# An antibody Fv against the bacterial ribonuclease VapC

The binder covered a surface of VapC where the C-terminal strand and neighbouring loops and helices mix charged side chains with aromatic and aliphatic ones. All structures and outcomes here were computed, and none was measured in an assay.

Target sequence: MPLFDTDVLIDILRGKAGAKEAVLKYSGMENLISVITYGEILFGMREHEDEKTLMFLNAFKTVGVEKETAEIALDIKRRSKGHSLELYDCLIAAIAIKRNIPLITRNKKHYPDKRVRVITPEY

Starting Fv: VH: EVQLVESGGGLVQPGGSLRLSCAASGFDIDDDGMSWVRQAPGKGLEWVATIDDDDGDTYYLDSVKGRFTISRDSSKNTLYLQMNSLRAEDTAVYYCAPEHDGRLKYWGQGTLVTVSS VL: DIQMTQSPSSLSASVGDRVTITCKASQNIQDWLAWYQQKPGKAPKTLIYLARISETGVPSRFSGSGSGTDFTLTISSLQPEDFATYFCLQAYQFPFTFGQGTKVEIK

This is the structural model for those sequences.
């Protein structure tokens, strides 16, 4: 049950050549996105895009951020000294760790904590 | 077209040293973890060492730890294996390969190392 | 360390046969298993990764299945070019470990 990062979903929505096929080959029985990814995509869409974007997002299960997720994100930041990590990336990584699932992203450098198992689609 | 060319193998006495090179083209060796894998004549495959694509952490097979050093030169797109204190059991064909999404994606032709009196 | 045990060590088969090779991990490796083909005097070639995903250019007769500890490579209809040695690899944690190999021979 993979967790898809914001960047790969945006590439699909923008029609980047080969992105849909390369990203979605990693689909499992249940395909996850964080509420952070959901929110980032919604805030970046224009009103005329609502139907298409929501239809696409509805193919995924959105998972939330709990207090425990935030505590894991702090641990990730502390373990990653020498990296400048953003809160949102740490929260996404924490979801992947807590659920013991891979993260599908092209931003591998945002996820230096080796407990996060990253899959990097090629397109 | 991806290409990996290993070199630097040869005949060496026990206790000697060799430096293996793996020249890569068609991809950037900094984008993936890079590994050395060896195969003794008529035997199976054995992972030897990996250098990480993120922070350059290195990992070694226990039997080579302290004797072998994996490194890379990004400006030459080349992976290295410095092998010191060589033993007869190090005799093998040595392959280099990038690790990507849980597999060794491309393999070179290999270079033979023979450690013999 | 994670040990990978392949079965069988060798098999004899005819062209057109369905061939099944198994690999068992000594602990849970999720889907982090790859299959390789090696012909004599050649480097290994990637067939399958993440237990089930075919590498580019691999014929559709090759498929992988399994998760956790038990994994299978299937060749649905053996071809003359498929007589080779097959290895599994776990890339779940260091040290990465290969199975001992399965030699597929002409019957």
């Amino acid at each position: 049950m993979p967790l898809f990062d914001t960047d790969v979903l945006i590439d699909i929505l923008r029609g980047k050549a080969g992105a849909k096929e390369a990203v979605l080959k990693y689909s499992g029985m249940e395909n996850l996105i964080s509420v952070i990814t959901y929110g980032e995509i919604l805030f970046g869409m224009r009103e005329h895009e609502d139907e298409k974007t929501l239809m696409f997002l509805n193919a995924f299960k959105t998972v939330g951020v709990e207090k425990e997720t935030a505590e894991i994100a702090l641990d990730i930041k502390r373990r990653s000294k020498g990296h400048s990590l953003e809160l949102y990336d740490c929260l996404i990584a924490a979801i992947a760790i807590k659920r013991n699932i891979p993260l599908i992203t092209r931003n591998k450098k945002h996820y230096p904590d080796k407990r996060v198992r990253v899959i990097t689609p090629e397109y | 077209e991806v290409q990996l060319v290993e070199s630097g193998g040869g005949l060496v006495q026990p206790g000697g040293s060799l430096r293996l090179s793996c020249a890569a083209s068609g991809f950037d060796i900094d984008d993936d973890g890079m590994s050395w894998v060896r195969q003794a004549p008529g035997k199976g495959l054995e992972w030897v060492a990996t250098i990480d694509d993120d922070d350059g952490d290195t990992y070694y097979l226990d039997s080579v730890k302290g004797r072998f050093t994996i490194s890379r030169d990004s400006s030459k797109n080349t992976l290295y294996l410095q092998m010191n204190s060589l033993r007869a059991e190090d005799t093998a064909v040595y392959y280099c390969a990038p690790e990507h999404d849980g597999r060794l994606k491309y393999w070179g032709q290999g270079t033979l190392v023979t450690v013999s009196s | 360390d994670i040990q990978m045990t392949q079965s069988p060590s060798s098999l004899s088969a005819s062209v057109g046969d369905r061939v099944t090779i198994t690999c068992k991990a000594s602990q849970n490796i999720q889907d982090w298993l790859a299959w390789y083909q090696q012909k004599p005097g050649k480097a290994p070639k990637t067939l399958i990764y993440l237990a089930r995903i075919s590498e580019t250019g691999v014929p559709s007769r090759f498929s992988g299945s399994g998760s956790g500890t038990d994994f299978t490579l299937t060749i649905s209809s053996l071809q003359p070019e498929d007589f080779a040695t097959y290895f599994c690899l776990q890339a779940y944690q260091f040290p990465f470990t290969f199975g001992q190999g399965t030699k597929v021979e002409i019957k």

Numbering is sequential along each chain. Binder residues are marked VH or VL, and unmarked residues belong to the target.

At the start, aspartates in CDR-H2 formed salt bridges with Lys108 and Lys114, while CDR-H3 lay against Ile119, Thr120 and Glu122. VL covered Tyr26, Ser27, Asn100, Arg117 and Ile119. Each variant was built on and compared with the parent sequence, the best design up to that point.

## 1. VH Asp28 to Thr and VL Asp31 to Gln

Neither aspartate, in CDR-H1 and CDR-L1 respectively, had a steady target contact. The variant ranked higher, and both substitutions were carried forward. VH Thr28 also made no lasting contact, and VL Gln31 only grazed Pro102. These contacts explain little, and the two effects could not be separated.

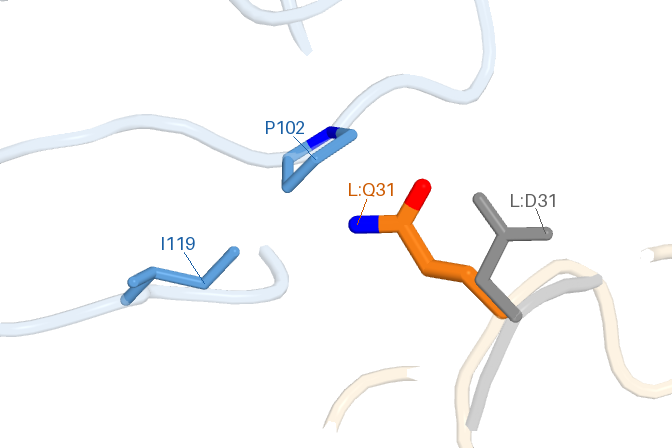
VL Asp31 to Gln near Pro102 and Ile119, with the old side chain gray, the new one orange and target residues blue. The close-ups each come from a single predicted structure, whose polar contacts are dashed; the text follows the consensus of the predictions, so the two can differ.

## 2. VH Asp101 to Asn

This CDR-H3 aspartate rested against Ile119 and Thr120 and hydrogen-bonded to the Thr120 backbone. Computed binding went up, so the variant became the parent sequence. The asparagine kept the Ile119 contact and backbone bond and added a hydrogen bond to Tyr26. An amide can donate as well as accept, and is probably easier than a carboxylate to bury beside isoleucine.

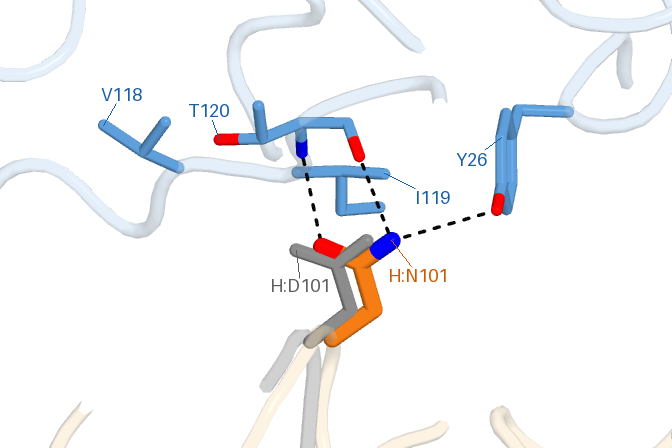
VH Asp101 to Asn, with Tyr26, Val118, Ile119 and Thr120.

## 3. VH Tyr59 to Phe

In the parent sequence, this CDR-H2 tyrosine only brushed Lys114. The ranking was essentially unchanged, and tyrosine stayed. Phenylalanine made no steady contact, suggesting that the hydroxyl had contributed little.

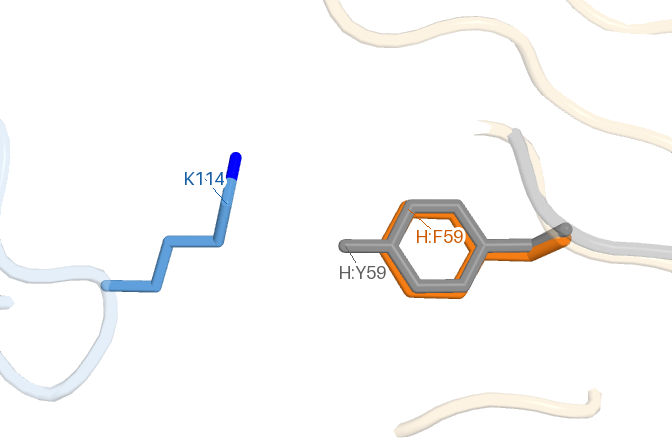
VH Tyr59 to Phe beside Lys114.

## 4. VH Asp54 to Glu and VH Asn101 to Ile

VH Asp54, in CDR-H2, lightly touched His83, Pro112 and Lys114, while VH Asn101 bonded to Tyr26 and the Thr120 backbone and lay against Ile119. The variant was predicted to bind far worse and was discarded. It could not be placed reliably on the target, so its contacts were unknown. Isoleucine cannot form the amide's hydrogen bonds, a plausible cause, but the glutamate may also have contributed.

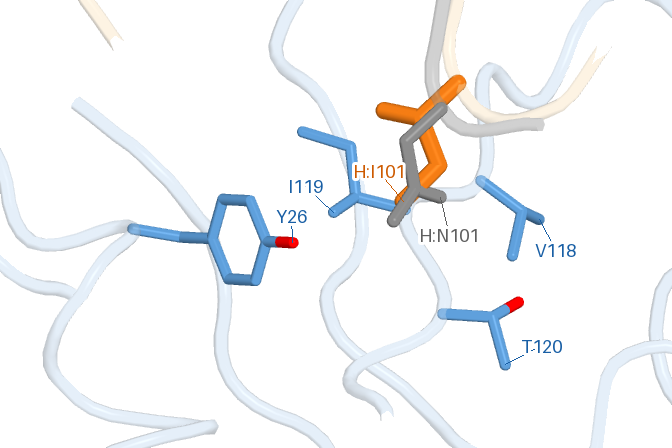
VH Asn101 to Ile, laid onto the earlier design's pose, with Tyr26, Val118, Ile119 and Thr120.

## 5. VH Tyr59 to Ile

Here the ring that brushed Lys114 gave way to a branched aliphatic chain. The variant came out about level and was not adopted. Isoleucine had no stable contact, and the salt bridge from VH Asp57 to Lys114 disappeared. Apparently neither the ring nor that bridge was essential.

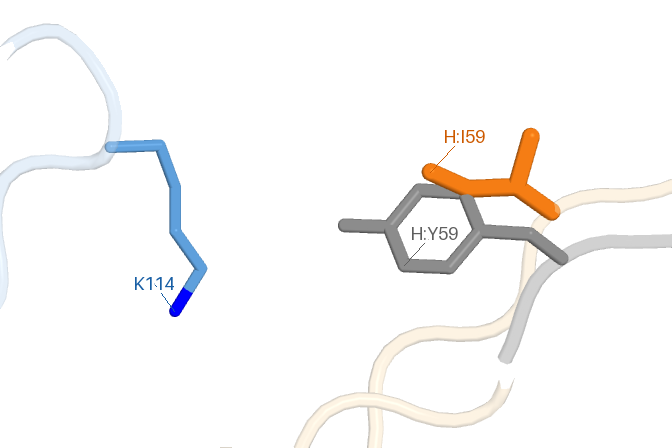
VH Tyr59 to Ile beside Lys114.

## 6. VL Gln30 to Asn

This CDR-L1 glutamine hydrogen-bonded to Asn100. Computed binding hardly moved, and glutamine was retained. The shorter amide still reached Asn100, which probably explains the tolerance. Nearby, the VL Ala91 backbone gained a hydrogen bond to Arg117, while VL Tyr92 stopped packing against that arginine.

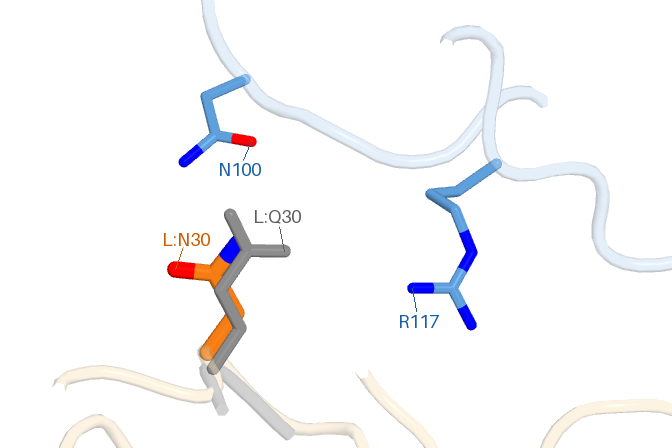
VL Gln30 to Asn, with Asn100 and Arg117.

## 7. VH Asp54 to Pro

The aspartate had only glancing contacts with His83, Pro112 and Lys114. The variant ranked about the same, leaving the parent sequence in place. Proline settled against His83 and Pro112, and new hydrogen bonds joined the VH Asp53 backbone to Lys114 and VH Asp55 to His83. VH Asp57 lost its salt bridge, however, and the changes around the loop may have cancelled out.

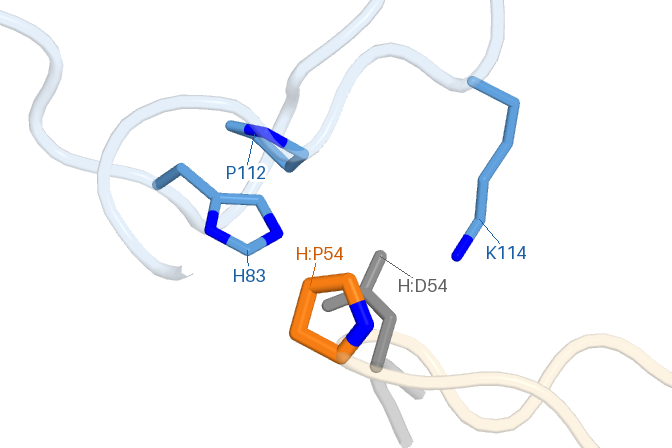
VH Asp54 to Pro, with His83, Pro112 and Lys114.

## 8. VH Asp53 to Glu and VL Gln31 to Trp

VH Asp53, in CDR-H2, formed a salt bridge with Lys108, and VL Gln31 grazed Pro102. The pair came out far behind in the prediction and was dropped. Yet glutamate kept the bridge and packed along Lys108, and tryptophan lay against Pro102. The contacts did not account for the loss, and neither substitution could be singled out.

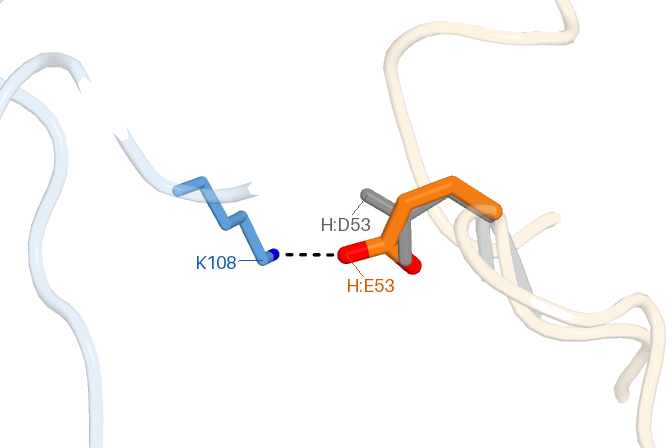
VH Asp53 to Glu beside Lys108.

## 9. VH Asp53 to Ser

This substitution removed the carboxylate that paired with Lys108. Predicted binding stayed about where it was, and aspartate remained. Serine scarcely reached the lysine, so the bridge seemed dispensable, as ion pairs often are when water competes for both charges.

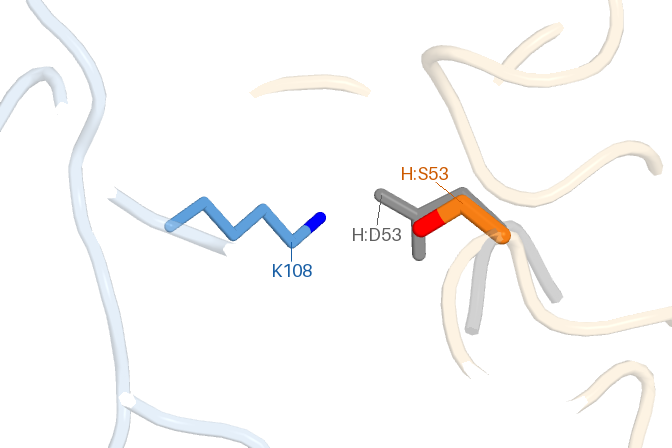
VH Asp53 to Ser beside Lys108.

## 10. VL Leu50 to Thr

This CDR-L2 leucine packed against both Tyr26 and Ile119. The modelled interface deteriorated sharply, and leucine was kept. Threonine lost Tyr26 and only skimmed Ile119, and a new salt bridge from VH Arg103 to Glu122 did not compensate. The shorter, more polar side chain probably left a hydrophobic patch poorly covered.

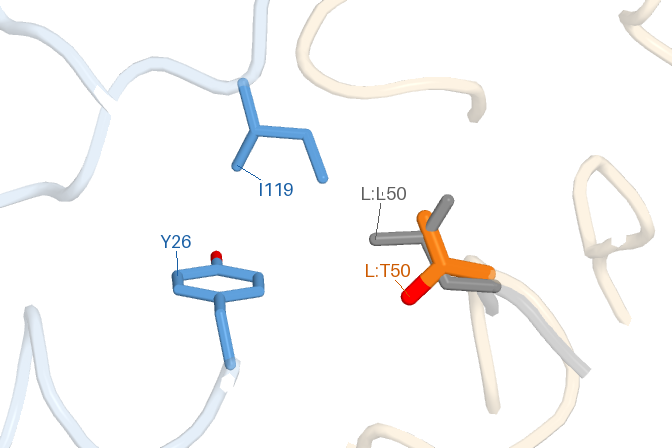
VL Leu50 to Thr, with Tyr26 and Ile119.

## 11. VH Asp52 to Trp

This was one of the CDR-H2 aspartates paired with Lys114. The variant ranked lower and was set aside. Tryptophan packed against the lysine, and the VL Ala91 backbone bonded to Arg117. The indole was apparently a poor exchange for a compact carboxylate, through lost charge, added bulk or both.

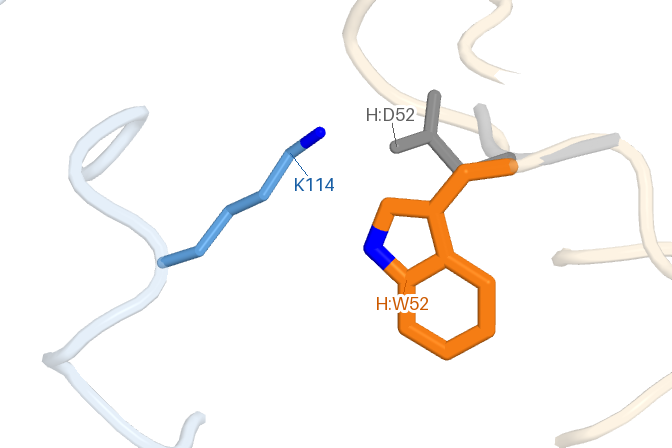
VH Asp52 to Trp beside Lys114.

## 12. VH Asp54 to Ile

The aspartate sat in loose contact with His83, Pro112 and Lys114, without a salt bridge. The modelled interface improved, making this variant the parent sequence. Isoleucine packed against Pro112 and Lys114, probably matching the proline ring and the lysine's hydrocarbon stem. Since proline here had brought no gain, shape or backbone freedom seemed to matter beyond removing the charge.

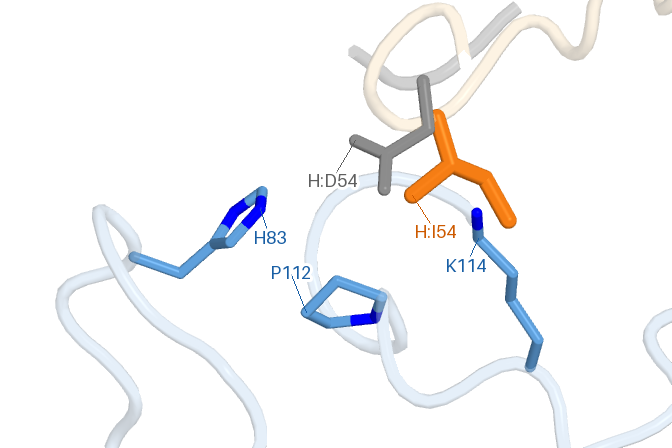
VH Asp54 to Ile, with His83, Pro112 and Lys114.

## 13. VL Tyr49 to Trp

This framework tyrosine hydrogen-bonded to Tyr26. Computed binding went down, so tyrosine stayed. Tryptophan packed on Tyr26 without that bond, and hydrogen bonds from VH Asn101 to Tyr26 and VH His100 to the Thr120 backbone also vanished. VH His100 instead packed against Glu122, with which VH Arg103 formed a salt bridge. The larger ring likely disturbed the polar network shared by the two chains.

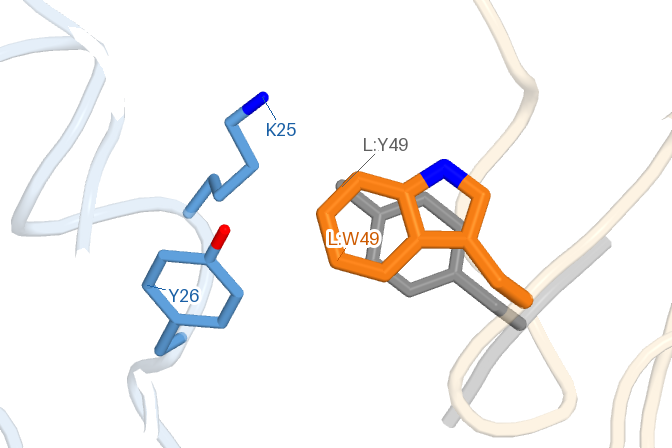
VL Tyr49 to Trp, with Lys25 and Tyr26.

## 14. VL Tyr92 to Trp

This CDR-L3 tyrosine lay against Arg117 and bonded to it through its own backbone. The prediction showed no real difference, and the substitution was not kept. Tryptophan preserved both interactions, although VL Gln30 lost its bond to Asn100. Either aromatic face seemed adequate against the arginine.

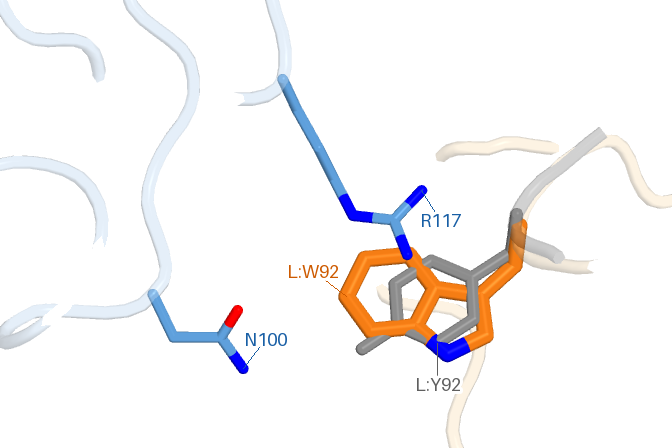
VL Tyr92 to Trp, with Asn100 and Arg117.

## 15. VH Asp55 to Leu

This CDR-H2 aspartate formed a salt bridge with Lys114. The variant was predicted to bind worse and was rejected. Leucine packed against His83 and Pro112, while Lys114 lost the bridge, its packing with VH Ile54 and a hydrogen bond from VH Tyr59. New contacts from VH Asp31 and VH Asp32 to Lys108, and from VH His100 to Glu122, did not offset this. The aspartate probably helped hold the loop around Lys114.

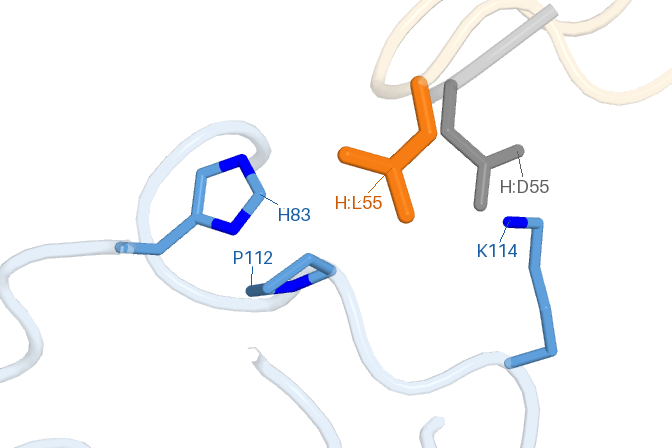
VH Asp55 to Leu, with His83, Pro112 and Lys114.

## The resulting design

Variant 12 was the best overall, carrying VH Thr28, VH Ile54, VH Asn101 and VL Gln31. It ranked far higher than the starting Fv, and its interface was modelled with confidence.

Final Fv: VH: EVQLVESGGGLVQPGGSLRLSCAASGFTIDDDGMSWVRQAPGKGLEWVATIDDIDGDTYYLDSVKGRFTISRDSSKNTLYLQMNSLRAEDTAVYYCAPEHNGRLKYWGQGTLVTVSS VL: DIQMTQSPSSLSASVGDRVTITCKASQNIQQWLAWYQQKPGKAPKTLIYLARISETGVPSRFSGSGSGTDFTLTISSLQPEDFATYFCLQAYQFPFTFGQGTKVEIK

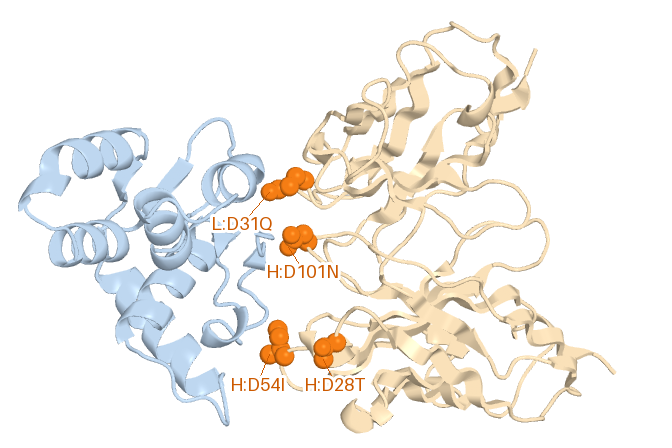
The whole final complex, with the target pale blue, the binder pale orange and side chains that differ from the start as orange spheres.

## What this target wants from a binder

Around Tyr26 and Ile119, the predictions favored hydrophobic packing bordered by hydrogen bonds: leucine at VL 50, tyrosine at VL 49 and a neutral amide at VH 101, reaching Tyr26 and the Thr120 backbone. Around Lys114, they favored aspartates at VH 52 and VH 55, with isoleucine at VH 54 covering Pro112.

Arg117 accepted either tyrosine or tryptophan at VL 92, and Asn100 either amide at VL 30. VH 59 tolerated the replacements tried, and VH 53 could give up its charge. VL Trp32, VL Arg52, VL Ile53, VH His100 and VH Lys105 also contacted the target but were never varied.

The predictions argued against a small polar residue at VL 50, tryptophan at VL 49, and trading VH Asp52 or VH Asp55 for hydrophobic bulk. New packing paid off in the models where it replaced a loosely engaged charge, but not where it displaced the polar bonds to Lys114 or Tyr26.